Researcher: The binder covers a loop and neighbouring helices on a helix-turn-helix binding domain protein from Bastillevirus, a surface mixing hydrophobic and positively charged side chains.

The target sequence is: MIYKNKEVVLRLRKVRLDRNIDIPELCQKLNVSYSTVSNWERGLRFPRKDKLMQLEDMFNMNYRDLFAELSDEEVRGLKDKK

The starting minibinder, of 92 residues, is: GRTLEELLDDEDATPKELRKGIRKSADALEKGKGDPKDLYLDILDGLDDLGEKLGAAEAAARIMRAMNPNDPRDKSAIAALVQAARDFLAAQ

Structure prediction before any mutation:
Amino acid sequence: MIYKNKEVVLRLRKVRLDRNIDIPELCQKLNVSYSTVSNWERGLRFPRKDKLMQLEDMFNMNYRDLFAELSDEEVRGLKDKK
Amino acid sequence: GRTLEELLDDEDATPKELRKGIRKSADALEKGKGDPKDLYLDILDGLDDLGEKLGAAEAAARIMRAMNPNDPRDKSAIAALVQAARDFLAAQ
Repeated sequence: MIYKNKEVVLRLRKVRLDRNIDIPELCQKLNVSYSTVSNWERGLRFPRKDKLMQLEDMFNMNYRDLFAELSDEEVRGLKDKK
Repeated sequence: GRTLEELLDDEDATPKELRKGIRKSADALEKGKGDPKDLYLDILDGLDDLGEKLGAAEAAARIMRAMNPNDPRDKSAIAALVQAARDFLAAQ
């Protein structure tokens, strides 16, 4: 079967990578674990209000944009950057 | 009872307490009582916590991903979240 479970990736990951910030750096800035950031970026968990506001301030973007899903095309473009 | 915001600060909050808190916040949001952005986000946080505690994290995550891009002041977005929260509570 060609189709399989689609990876969900949120715009937060793209924006972080575009700013050349790795996950450990984001963890340090927000005082959260690696798994917390990873889960946010995959849409598996949602940050509390204080972290959500910190993300908005850090990236100068509304959380609604940060936590929107990327298109399949955008996700494919990120696999070379990690 | 405690507010949903207070329950979210308590890692030992029970599923029963979270259900009640989510229900009360959804009722308030539907009636236009309080700050709509705060209530909208509290309900999403509550679903995240409750989903984790009940082993229903995937169902909660689907709601969060669908609702996160919506404007919490938009009447149709509010109605959608309230219904999704109530459906989640009924299914779990």

How do they fit together?

Modeller: Every structure and outcome discussed here is a computational prediction, not a measurement. The binder's third helix lays Leu41 and Leu44 against target Phe46, while its aspartates pair with target Arg45, Arg48 and Lys49. The fourth helix covers target Gly43, Leu44 and Phe46, and the loop after it reaches target Arg64. Each round is compared with the reference, the best design so far.

Researcher: What happens with binder Asn70 to Leu, in that loop?

Modeller: It ranks higher and becomes the reference. Asn70 only grazes target Tyr63 and Arg64, and leucine only grazes Arg64, so the contacts don't explain the gain.

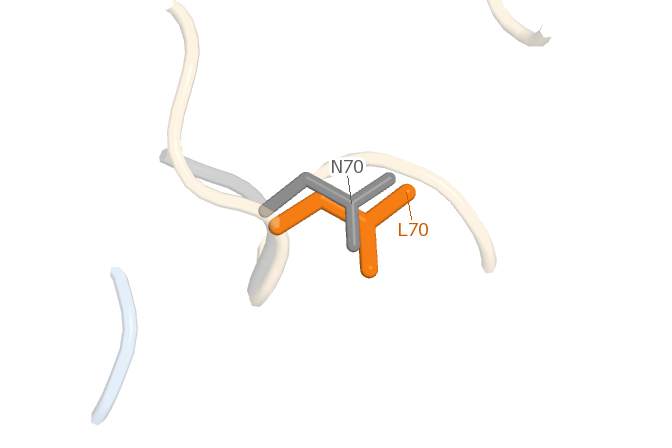
Asn70 to Leu, with the old side chain gray and the new orange; target residues, otherwise blue, are too distant to appear. Each close-up shows one of several predicted models, with close polar atoms joined by dashes; a bond that most other predictions lack is treated as absent in the text.

Researcher: And binder Asp38 to Asn in the third helix, with Asp71 to Ala in the loop?

Modeller: The pair ranks far lower. Position 38 loses its salt bridge and backbone hydrogen bond to target Lys49, while position 71 trades packing against target Arg64 for a backbone hydrogen bond. The binder shifts, forming salt bridges elsewhere but pulling its Leu41 off target Phe46 and Tyr63. This round cannot apportion the blame.

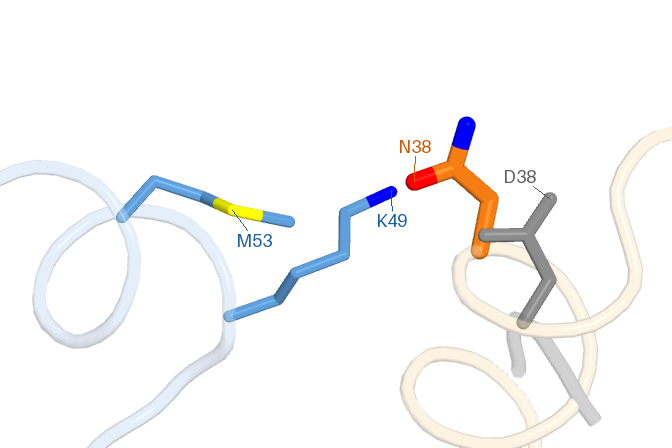
Asp38 to Asn, with target Lys49 and Met53.

Researcher: What about binder Asp45 to Asn, in the third helix?

Modeller: That ranks higher and is carried forward. Asparagine still rests against target Arg48 and adds a hydrogen bond to the backbone of target Pro47. Its amide can donate to a backbone carbonyl, which a charged aspartate cannot, and that probably accounts for the gain.

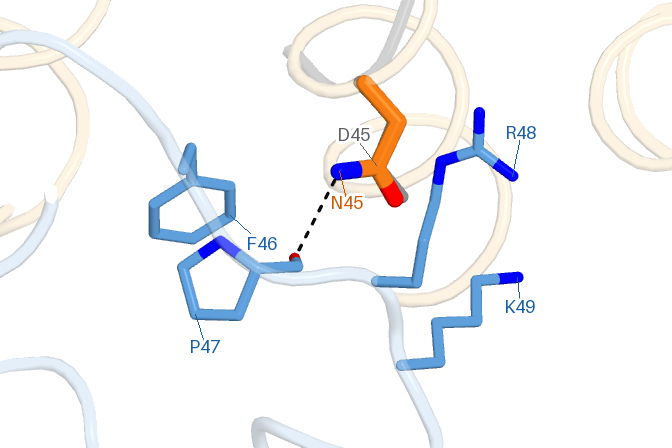
Asp45 to Asn, with target Phe46, Pro47, Arg48 and Lys49.

Researcher: Suppose binder Asn45 to Asp comes with Arg65 to Tyr, in the fourth helix.

Modeller: Together they rank far lower. Asp45 gives up the bond to target Pro47, though it forms a salt bridge with target Arg48 and bonds to the Lys49 backbone. Arg65 lies against target Val8 and Gly43 and bonds to the Gly43 backbone, whereas tyrosine finds no lasting partner. The binder also moves, and its Leu8 leaves target Arg48.

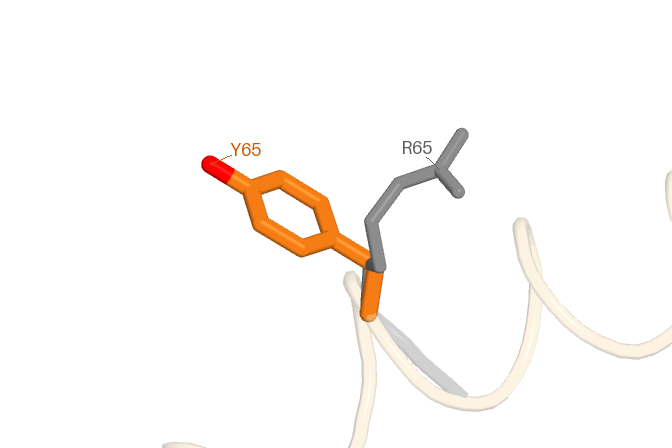
Arg65 to Tyr, with the old binder overlaid on the new pose and no target residue near enough to draw.

Researcher: How about binder Arg62 to Trp, in the fourth helix, plus Asp71 to Tyr?

Modeller: This ranks far lower too. In the reference, Arg62 has no consistent target contact and Asp71 leans on target Arg64. The variant cannot be placed reliably on the target, so there are no new contacts to interpret.

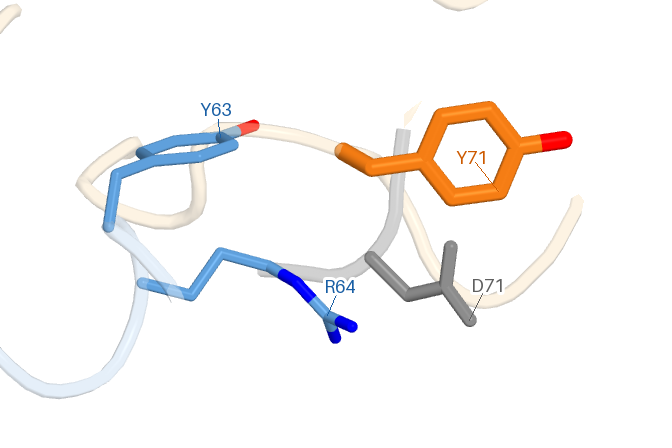
Asp71 to Tyr, overlaid on the earlier pose, with target Tyr63 and Arg64.

Researcher: What does binder Arg65 to Ser do?

Modeller: It ranks lower. Serine hydrogen-bonds to target Glu69 but loses arginine's packing against target Val8 and Gly43, along with the bond to the Gly43 backbone. It is probably too short to span that patch.

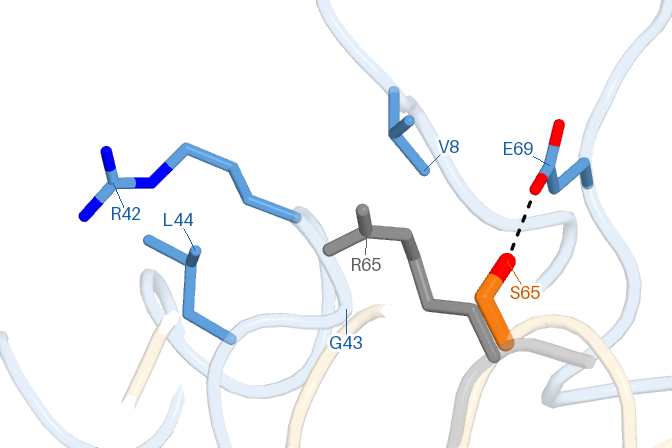
Arg65 to Ser, with target Val8, Gly43 and Glu69.

Researcher: And binder Asp71 to Ala by itself?

Modeller: Alanine ranks far lower. Aspartate sits against target Arg64, but the variant has no dependable placement. A polar group may matter in this loop, and this replacement alone could have sufficed for the earlier drop alongside Asn38.

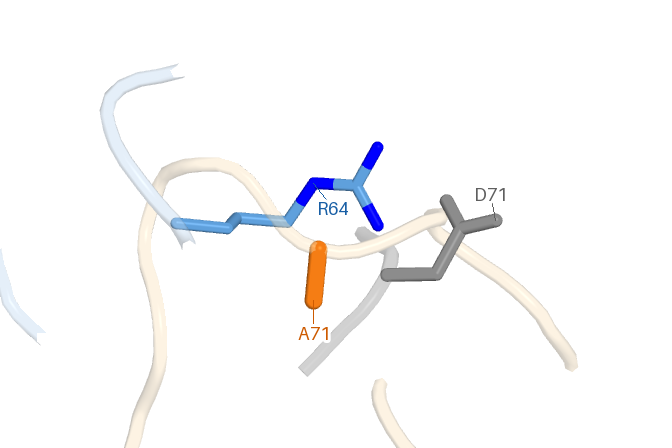
Asp71 to Ala, overlaid on the earlier pose, with target Arg64.

Researcher: What comes of binder Asn68 to Glu, at the end of the fourth helix?

Modeller: The design ranks far lower. Glutamate touches target Phe46 and Phe67 as asparagine does, but binder Met64 loses its hold on target Arg45 and Phe46, despite new polar contacts elsewhere. A likely cost is burying a negative charge beside aromatic rings.

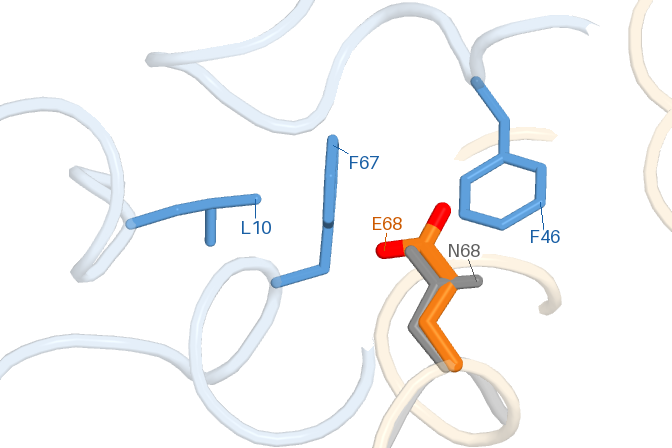
Asn68 to Glu, with target Leu10, Phe46 and Phe67.

Researcher: How does binder Asp48 to Asn fare, in the third helix?

Modeller: It ranks far lower. The salt bridge and packing with target Arg45 disappear, leaving asparagine just brushing the target loop. The hydrogen bonds from binder Asn45 to target Pro47 and binder Asp38 to target Lys49 go too, suggesting that this charge pair steadies the whole helix on the target.

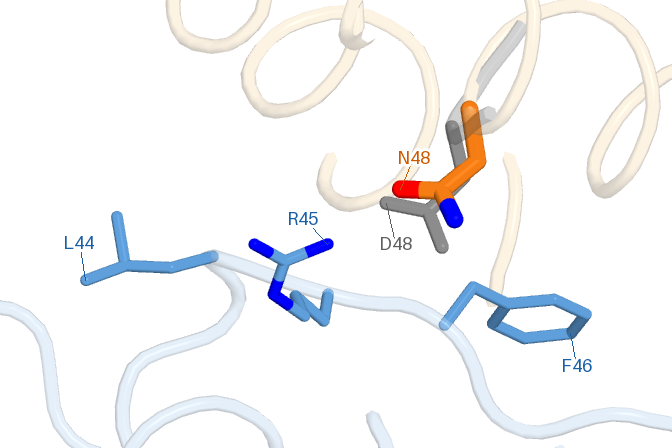
Asp48 to Asn, with target Leu44, Arg45 and Phe46.

Researcher: And binder Asn68 to Trp?

Modeller: It ranks about level, so the reference stands. Tryptophan keeps target Phe46 and Phe67, reaches target Leu10 and Gly43, and bonds to the Phe67 backbone. There seems to be room for a large neutral ring, but the extra contacts bring no advantage.

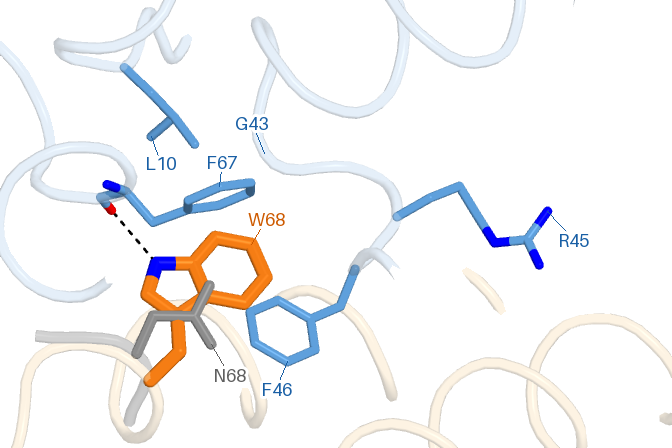
Asn68 to Trp, with target Leu10, Gly43, Phe46 and Phe67.

Researcher: What about binder Asn68 to Ala together with Leu70 to Asn?

Modeller: The combination ranks higher, and both replacements enter the reference. Alanine keeps target Phe46 but lets go of Phe67, and position 70 still only skims target Arg64. Alanine suits helices and spares a polar group from burial, which may help, but neither replacement is isolated here.

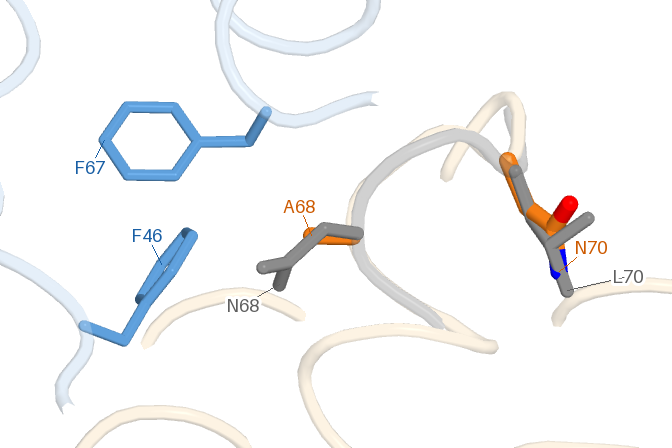
Asn68 to Ala and Leu70 to Asn, with target Phe46 and Phe67.

Researcher: What follows from binder Asn45 to His?

Modeller: Histidine ranks lower. It retains the bond to target Pro47 and the contact with Arg48, and also presses against target Phe46 and Lys49. The ring may fit less comfortably than a compact amide, though the contacts show no clear cause.

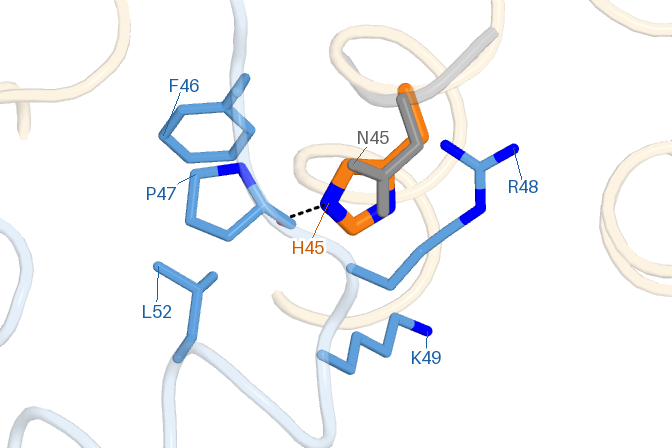
Asn45 to His, with target Phe46, Pro47, Arg48 and Lys49.

Researcher: And binder Asn70 to Gln?

Modeller: The ranking hardly moves, and Asn70 stays. Both amides make only glancing contact with target Arg64, so the extra length appears to offer nothing.

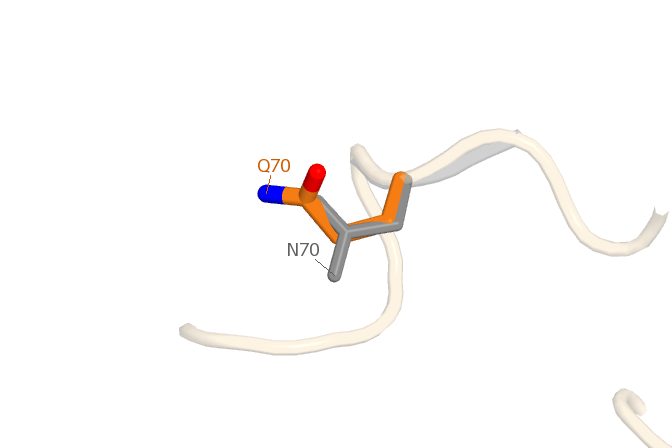
Asn70 to Gln, with no target residue near enough to draw.

Researcher: What about binder Asp9 to Arg, in the first helix?

Modeller: It ranks about the same and is not kept. Either side chain scarcely reaches target Arg48, which is probably why reversing the charge matters so little.

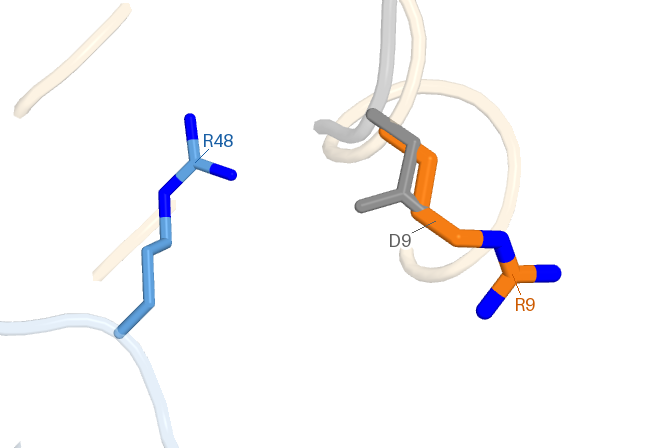
Asp9 to Arg, with target Arg48.

Researcher: How does binder Asp71 to Tyr do alone?

Modeller: Tyrosine ranks lower. In this reference, aspartate only brushes target Arg64, while tyrosine makes a backbone hydrogen bond with target Tyr63. That doesn't explain the drop, though a bulky ring may suit the binder's loop poorly.

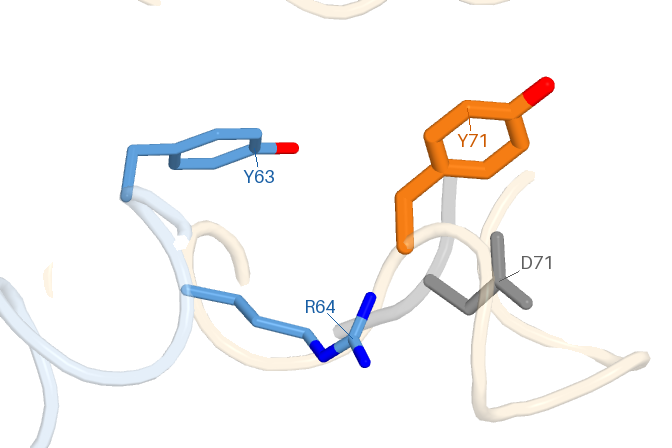
Asp71 to Tyr, with target Tyr63 and Arg64.

Researcher: And binder Asp71 to Ser?

Modeller: The two rank about even, and Asp71 remains. Serine has the same faint contact with target Arg64. Being small and polar may count for more here than charge, although the alanine result comes from an earlier reference.

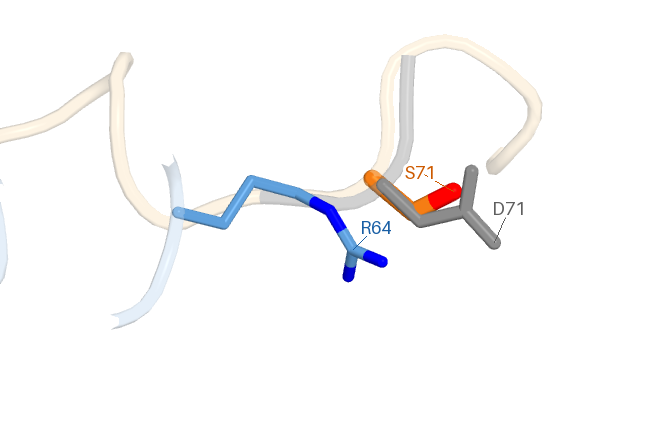
Asp71 to Ser, with target Arg64.

Researcher: What happens with binder Pro72 to Asp, in the same loop?

Modeller: The rank is essentially unchanged, so proline stays. It hardly meets target Tyr63 and Arg64, whereas aspartate hydrogen-bonds to the first and forms a salt bridge with the second. Losing proline's rigidity might offset those gains.

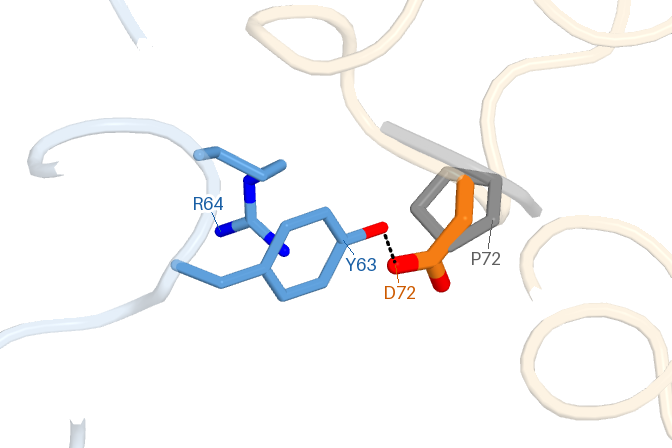
Pro72 to Asp, with target Tyr63 and Arg64.

Researcher: And binder Asp48 to Trp with Met64 to Asp, in the third and fourth helices?

Modeller: That variant ranks far lower, with no trustworthy position on the target. It removes the acid paired with target Arg45 and puts a charge where methionine covers target Arg45 and Phe46. Either could be damaging.

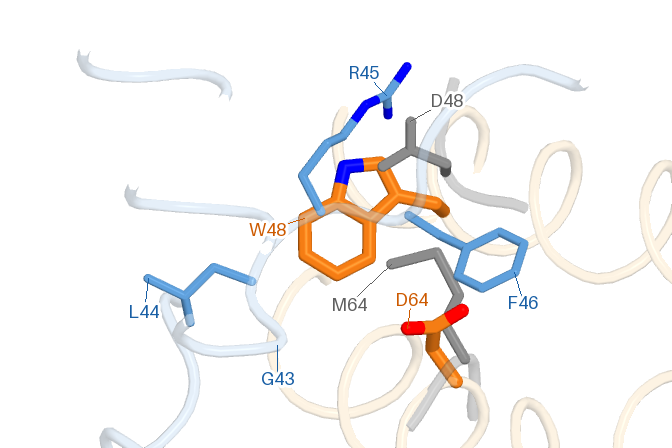
Asp48 to Trp and Met64 to Asp, with target Gly43, Leu44, Arg45 and Phe46.

Researcher: Which design comes out best overall?

Modeller: The one carrying binder Asp45 to Asn and Asn68 to Ala, with position 70 back at asparagine. It ranks far higher than the start, and its interface is predicted with confidence.

Its sequence is: GRTLEELLDDEDATPKELRKGIRKSADALEKGKGDPKDLYLDILNGLDDLGEKLGAAEAAARIMRAMAPNDPRDKSAIAALVQAARDFLAAQ

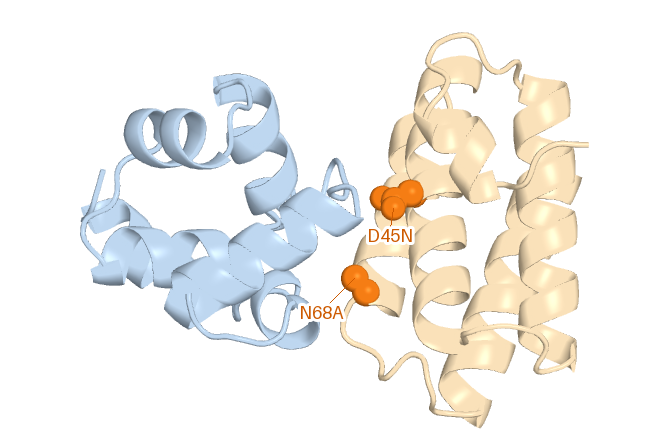
The final complex, with the target pale blue, the binder pale orange and the side chains changed from the start as orange spheres.

Researcher: So what does this target want from a binder?

Modeller: The predictions favor a hydrophobic centre bordered by acids. Binder Leu41, Leu44, Met64 and Ala68 surround target Phe46. Binder Asp38 and Asp42 pair with target Lys49, Asp49 with target Arg48, and Asp48 with target Arg45, the charge pair best supported by a single replacement. The target loop also offers backbone hydrogen bonds, best met by a compact amide at binder position 45 and a long arginine at 65.

They also favor an uncharged residue at binder position 68 and a small polar one at 71. They argue against neutralising Asp48, shortening Arg65, adding an acid to the hydrophobic centre, or putting alanine or tyrosine at 71. Extra contacts alone, as with binder Trp68 or Asp72, are no assurance of stronger predicted binding.